The starting design is a 66-residue minibinder, modelled with several of its strands lying against a mostly helical patch of the target, a DUF559 domain-containing protein from Phenylobacterium sp.

Starting design: MKKIFPLPKGYFIILKEQMKGLFLLSLGYRDKKTKKIYYISAFLVNKKDAEKAFNKNIKIYKKLIQ

Target: MPVTRITPKTRKRGQELRNEMTPPERKLWTQLKVLKEQGLKFRRQAPIGPYIADFVCFTEKLVVELDGDSHGSNESQMHDSVRDEFLQQQGFQVLRIPNSEVNRNLNGVVETILSELKNDSA

Predicted starting complex, target first:
């Protein structure tokens, strides 16, 4: 039996060796790049304190995190809470989006991100 | 501003301004039974490219959706 495939961790590591972005990350990044023409520049894999954010717009203080399929452990939930508190203390809003939503409903994902980038008074 | 071009079988192309000078171009599908709308694609385009991208998507999907 081939042992080298089938697990999500093995597939993700292979993508990191050949390609820095997963397919849902690439789909979303392609859209976020367009926003620089509106003065809304996003960065990928950007450090914020001890953490690396999937996507961040520093001027608007918005972090967008894509959730993978291999989370949900108690330790993962504790780490997410600690990270979220740190980012919020730095003034960031954290928007978590499942990878499946990016694949299934990129339109809605983009609309959600844009609504978070607008002022509440607007 | 919003433009919709209907396609066969419940599909449509929509171009919708999201903020000044920024548009979201999508292929959508409306389920006839449930009335629910599903968006199959999404592309942000600036104002200068929006109409060209809208027309290009119409040409592409007219051929793909018979």
């Amino acid at each position: 039996m081939p042992v080298t495939r089938i697990t999500p961790k093995t597939r993700k590591r292979g993508q990191e060796l050949r390609n820095e972005m997963t397919p849902p990350e690439r789909k979303l990044w392609t859209q976020l790049k367009v926003l620089k023409e509106q003065g809304l520049k996003f960065r990928r894999q950007a450090p914020i304190g001890p953490y690396i954010a999937d996507f961040v717009c520093f001027t608007e203080k918005l972090v967008v995190e894509l959730d993978g399929d291999s989370h949900g452990s108690n330790e993962s939930q504790m780490h997410d809470s600690v990270r979220d508190e740190f980012l919020q203390q730095q003034g960031f809003q954290v928007l978590r989006i499942p990878n499946s939503e990016v694949n299934r409903n990129l339109n809605g994902v983009v609309e959600t991100i844009l609504s978070e980038l607008k002022n509440d008074s607007a | 501003m919003k433009k919709i071009f209907p396609l066969p079988k419940g599909y449509f192309i929509i171009l919708k301004e999201q903020m000044k000078g920024l548009f979201l171009l999508s292929l959508g599908y409306r389920d006839k039974k449930t009335k629910k709308i599903y968006y199959i694609s999404a592309f942000l385009v600036n104002k200068k490219d929006a109409e060209k991208a809208f027309n290009k998507n119409i040409k592409i999907y007219k051929k793909l959706i018979q």

The binder's Q18, M19, L22 and L24 spread over the target's L35, Q38, L40, N107, V110, E111, L114 and K118. Binder S26 hydrogen-bonds to target N107, and binder Y39 leans against the same residue. Further along, the backbones of binder A42 and L44 hydrogen-bond to target Q31, and binder N46 meets target E37. All structures and effects described here come from prediction, not measurement, and may not reflect real binding. Every mutation is made in the binder, and each trial is compared with the running best.

What happens when Q18K and N46L are made together? Q18, on the second strand, rests on target L114 and makes a backbone hydrogen bond to K118, while N46, on the fifth, hydrogen-bonds to target E37. The pair is expected to enhance affinity and becomes the running best. K18 keeps the old contacts and adds a salt bridge to target E111. L46 gives up the hydrogen bond but lies against both V34 and E37. The charge pairing and the extra nonpolar contact are both plausible reasons, and this trial cannot separate them.

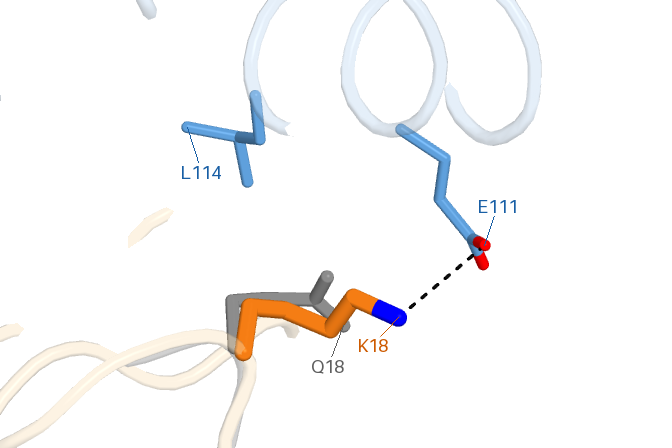
Q18K is shown near target E111 and L114, with the old side chain gray, the new one orange and the target's residues blue. The close-ups each come from a single predicted structure, whose polar contacts are dashed; the text follows the consensus of the predictions, so the two can differ.

How does the design respond to M19I, L22V, A42V and L46K? M19 contacts target L40 and K118, L22 contacts Q38 and L114, A42 sits in a loop against L106 and N107, and L46 covers V34 and E37. The set is predicted to destabilize the complex severely, and no reliable binding position emerges. Three of the new side chains branch close to the backbone, which may spoil a close fit, but no single mutation can be blamed.

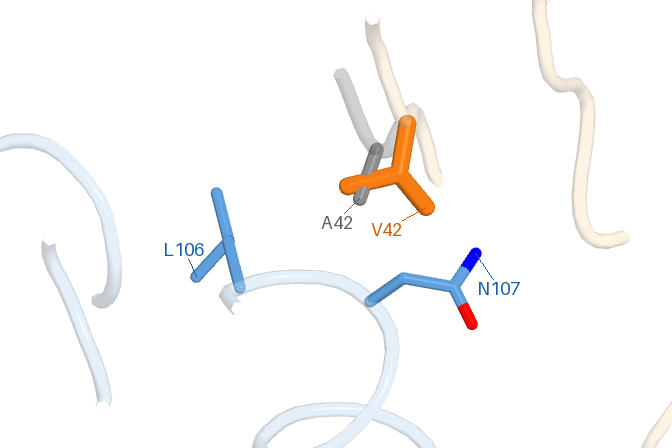
A42V is shown beside target L106 and N107.

What about K20Y, L22W, Y39T and A42S? K20, in a loop, only grazes target Q38, whereas L22 lies on Q38 and L114, Y39 on N107, and A42 on L106 and N107. This variant is inferior by the score, and it docks differently. Y20 hydrogen-bonds to target E111, W22 to E101, and the backbone of S42 pairs with those of V94 and R96, while T39 just brushes F92 and Q93. The new contacts apparently do not make up for the arrangement they replace.

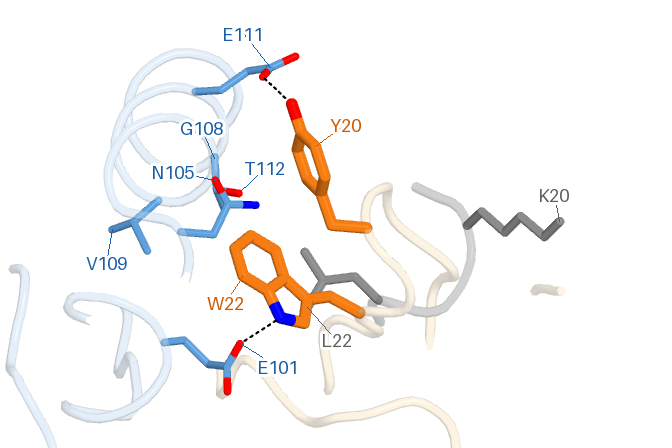
L22W and K20Y are shown near target E101, N105, G108, V109 and E111, with the old binder laid onto the new pose.

Where do K18H, L22I, L44V and L46E lead? K18 holds the salt bridge to target E111, L22 meets Q38 and L114, L44 nestles among Q31, V34, L35 and V110, and L46 lies on V34 and E37. Affinity is expected to fall sharply, and the binder's placement becomes uncertain. Histidine is shorter than lysine and usually uncharged, valine would fill less of the hydrophobic site, and glutamate would bring a negative charge near E37. Any of these could contribute.

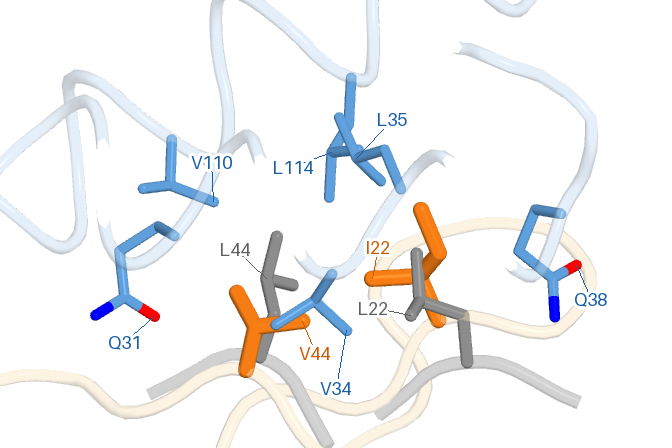
L44V and L22I are laid onto the earlier design's pose, near target Q31, V34, L35, Q38, V110 and L114.

What follows from K20M, G21A, Y39A and L46A? The loop residues K20 and G21 hardly reach target Q38, Y39 rests on N107, and L46 rests on V34 and E37. The result is far inferior by the score, with no dependable model of the complex. The alanines at 39 and 46 remove much of two contacting side chains, and replacing glycine may strain the loop, though these effects cannot be told apart.

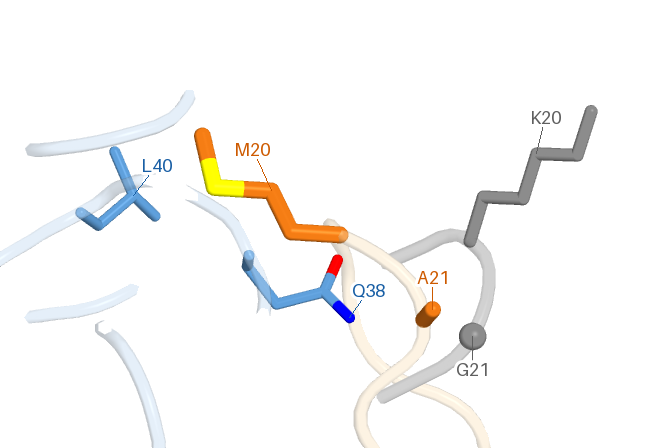
K20M and G21A are laid onto the earlier design's pose, near target Q38 and L40.

What does Y39R do alone? The tyrosine, on the fourth strand, lies against target N107. The mutation is predicted to destabilize the complex greatly, again leaving the binder without a trustworthy placement. A flat ring may support N107, or the binder's own sheet, in a way a flexible, charged chain cannot. That reading also fits the earlier sets containing threonine or alanine here.

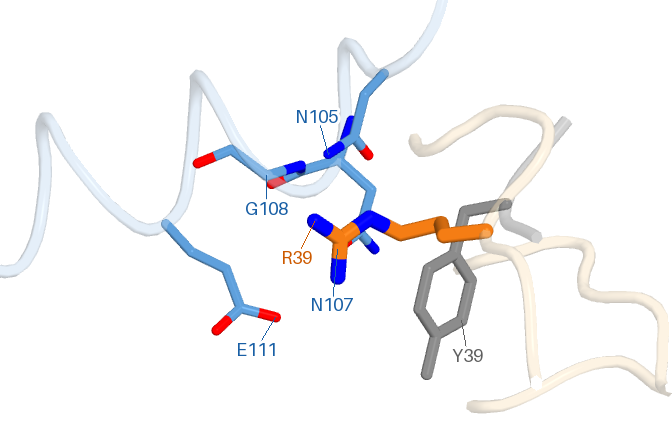
Y39R is laid onto the earlier design's pose, near target N105, N107, G108 and E111.

How do the neighbouring mutations A42G and F43V fare? A42 contacts target L106 and N107 and hydrogen-bonds through its backbone to Q31, which F43 only skims. They are expected to reduce affinity greatly, and the model settles on no clear arrangement. Glycine removes a methyl group from the interface and loosens the backbone, a possible cause, although the valine may share the responsibility.

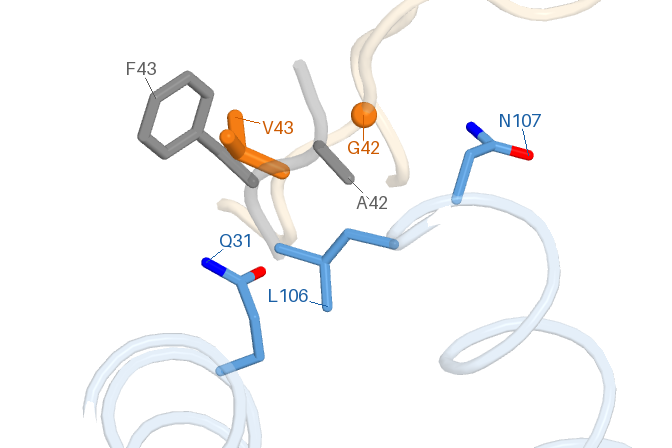
A42G and F43V are shown near target Q31, L106 and N107.

What does the larger ring of F43W bring? F43, on the fifth strand, has only its glancing contact with target Q31. Predicted affinity is essentially unchanged, so the running best stays. W43 brushes T30 as well as Q31, but the added bulk seems to find little to press against.

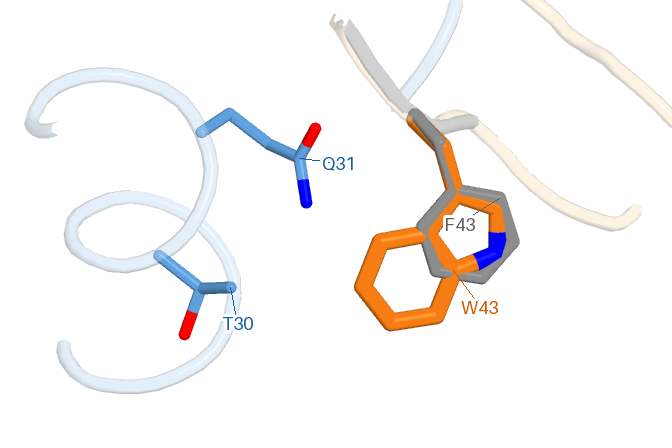
F43W is shown near target T30 and Q31.

And what if that same ring, at the fringe of target Q31, gives way to a small acid in F43D? This mutation is predicted to stabilize the complex, and it joins the running best. D43 makes just as faint a contact with Q31, so the contacts do not explain the gain. Perhaps a small polar group suits this peripheral spot better than a hydrophobic ring.

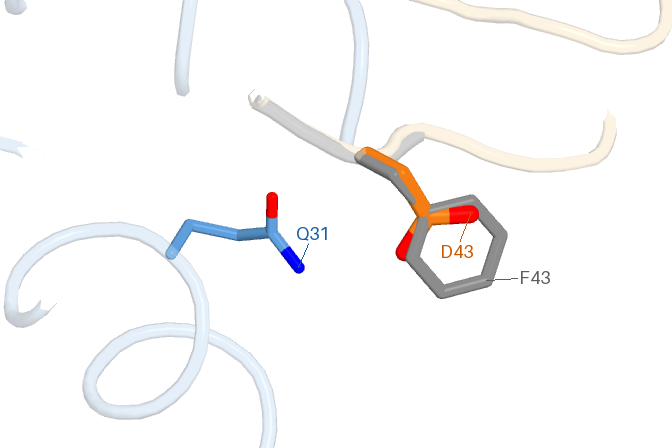
F43D is shown near target Q31.

What comes of pairing L24I with L46Y? L24, on the third strand, lies over target V110 and E111, and L46 over V34 and E37. The pair is far inferior by the score. I24 contacts N107 and V110 but no longer E111. Y46 adds hydrogen bonds to the target backbone at V34 and Q38, while the binder's K20 backbone bonds to Q38 and its D43 to Q31. Extra hydrogen bonds evidently do not guarantee a better prediction, and the altered shape at either position may cost more than they return.

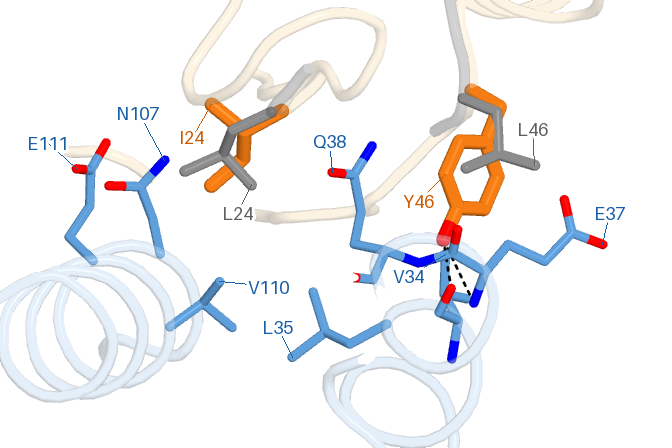
L46Y and L24I are shown near target V34, E37, Q38, N107, V110 and E111.

What is the effect of D43R with L46P? D43 sits at the edge of target Q31, and L46 covers V34 and E37. A large loss of affinity is expected. Both new residues touch the same partners as before, so the contacts offer no explanation. Proline lacks a backbone amide hydrogen and may distort the strand, while arginine reverses the charge of the aspartate that had helped.

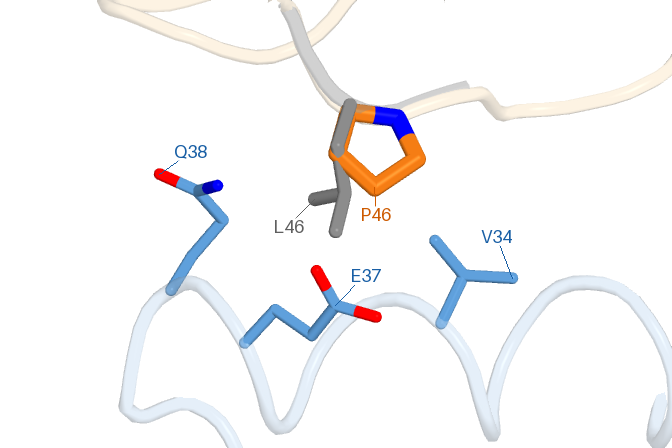
L46P is shown near target V34, E37 and Q38.

What happens with I13V, at a second-strand position that has no lasting contact with the target? The variant is about level by the score and is not carried forward. V13 also stays clear of the target, and the fold presumably tolerates the loss of one carbon here.

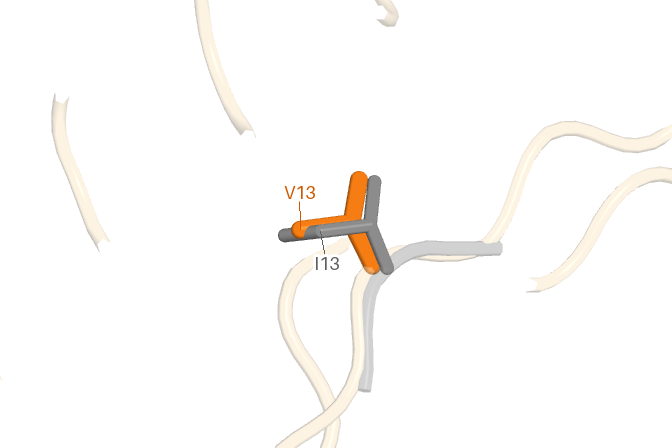
I13V is shown, with no target residue close enough to be drawn.

How do L15I, K18M, S41G and D43F work out together? L15 makes no regular target contact, K18 pairs with target E111, the loop residue S41 grazes N107, and D43 grazes Q31. The set is predicted to destabilize the complex. M18 lies against E111 and L114 and keeps the backbone bond to K118, but it cannot form the salt bridge. The other contacts are unchanged. The lost charge pairing and the return to F43 are likely contributors, though neither is isolated here.

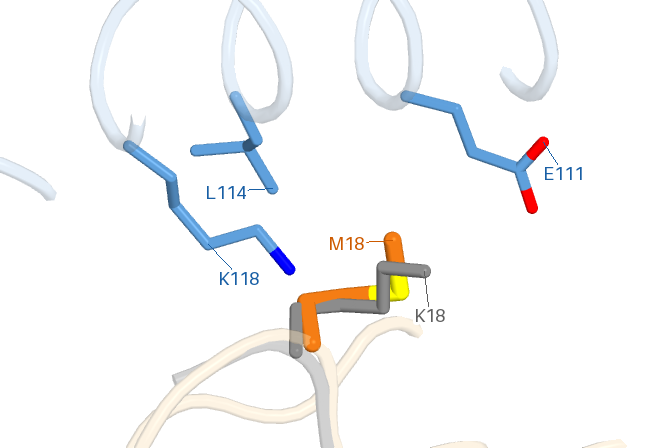
K18M is shown near target E111, L114 and K118.

What about S41L by itself, replacing a serine that scarcely meets target N107? It is expected to reduce affinity. L41 engages N107 no more than serine does. Elsewhere, binder D43 gains a hydrogen bond to Q31, but binder L24 loses touch with V110. The bulkier side chain may shift the binder enough to loosen that hydrophobic contact.

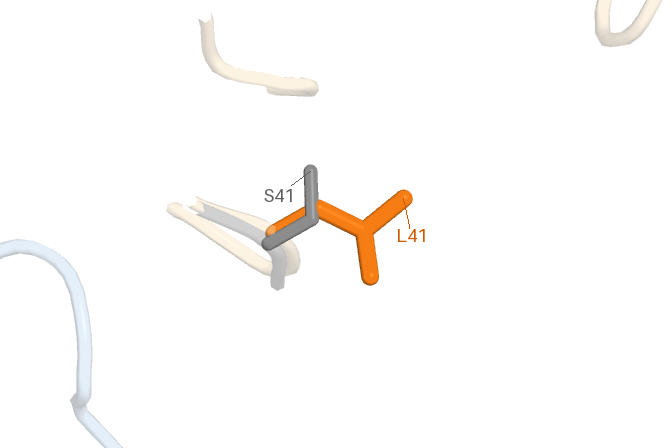
S41L is shown, with no target residue close enough to be drawn.

How does L44M compare? L44 sits among target Q31, V34, L35 and V110, with its backbone bonded to Q31. Methionine is far inferior by the score. It keeps all those contacts and also reaches L114, and binder D43 gains a hydrogen bond to Q31, so no lost contact accounts for the drop. The site may favor leucine's particular branched shape, which would also fit the outcome of the set containing the shorter valine.

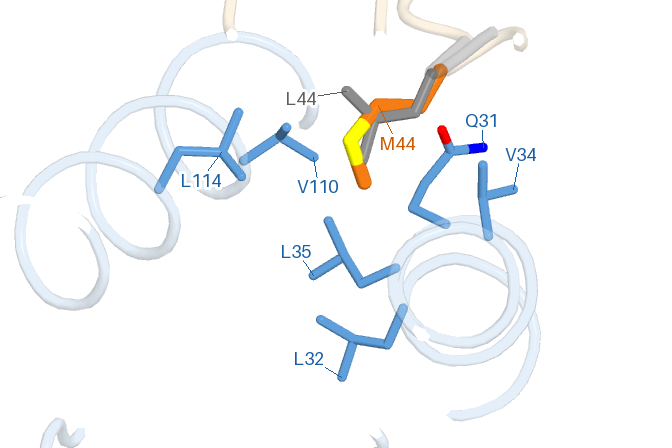
L44M is shown among target Q31, L32, V34, L35, V110 and L114.

What results from K20E, L24V, D43H and L46F? K20 and D43 lightly touch target Q38 and Q31 respectively, L24 lies on V110 and E111, and L46 on V34 and E37. The complex is predicted to be strongly destabilized, with no convincing placement of the binder. As in the earlier pairing of L24I and L46Y, a residue branched near the backbone at 24 accompanies a ring at 46. Either may fit poorly, and the two charge changes may add to the cost.

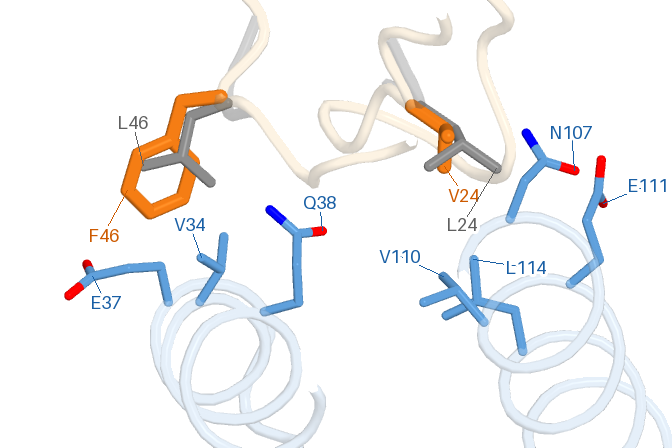
L46F and L24V are laid onto the earlier design's pose, near target V34, E37, Q38, V110 and E111.

What do Y29I, I37T, S41T and E51K do? Y29 and I37, on the third and fourth strands, and E51, in the helix, make no persistent contact with the target, and S41 only brushes target N107. The set is expected to enhance affinity and becomes the running best. The new residues are no more involved with the target than the old, so direct contacts do not explain it. They may act through the binder's own fold or charge, and none can be credited individually.

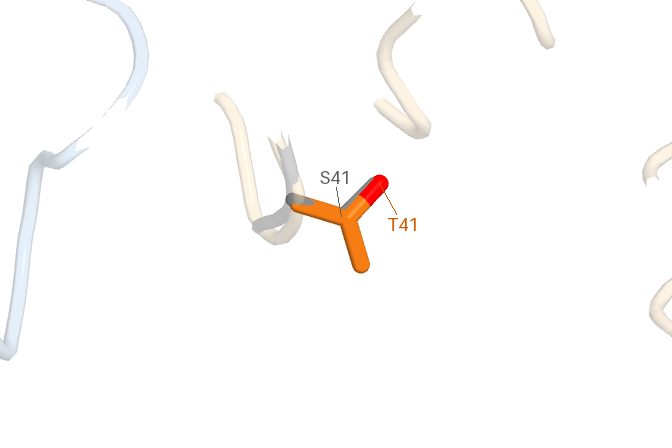
S41T is shown, with no target residue close enough to be drawn.

That design is the overall best, carrying Q18K, Y29I, I37T, S41T, F43D, N46L and E51K. It is far superior to the start by the score, and its interface is predicted with confidence.

Final design: MKKIFPLPKGYFIILKEKMKGLFLLSLGIRDKKTKKTYYITADLVLKKDAKKAFNKNIKIYKKLIQ

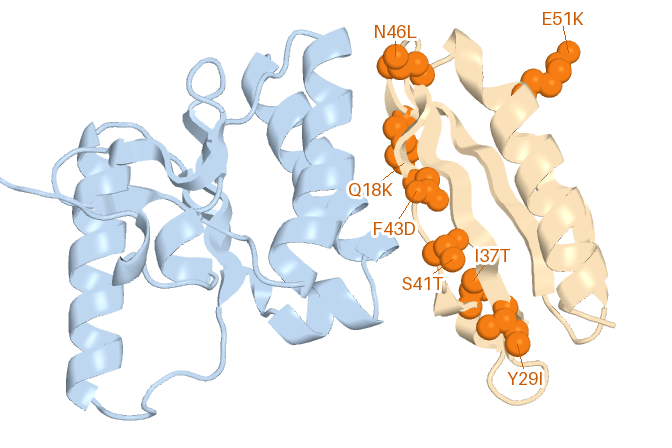
The whole final complex is shown with the target pale blue, the binder pale orange and the side chains that differ from the start as orange spheres.

For this target, the predictions favor nonpolar side chains fitted to its helices and flanked by polar contacts. Binder L44 fills the site formed by target V34, L35 and V110, where even methionine is disfavored. Binder L24 covers V110 and E111, L46 covers V34 and E37, and M19 and L22 extend the interface toward L40, L114 and Q38, although those positions were varied only alongside others. Around them, the favored design has lysine at 18 to pair with target E111, serine at 26 and a tyrosine ring at 39 against N107, and a small alanine at 42 beside L106. Backbone hydrogen bonds run from binder 42 and 44 to target Q31, and from binder 18 to target K118.

At the edge of the interface, the predictions prefer aspartate to a ring at binder position 43, and a small polar residue to leucine at 41. They argue against arginine at 39, against reshaping the interface leucines, and against judging a mutation by the contacts it adds. Several variants gain hydrogen bonds yet lose predicted affinity, while some favorable changes hardly involve the target directly.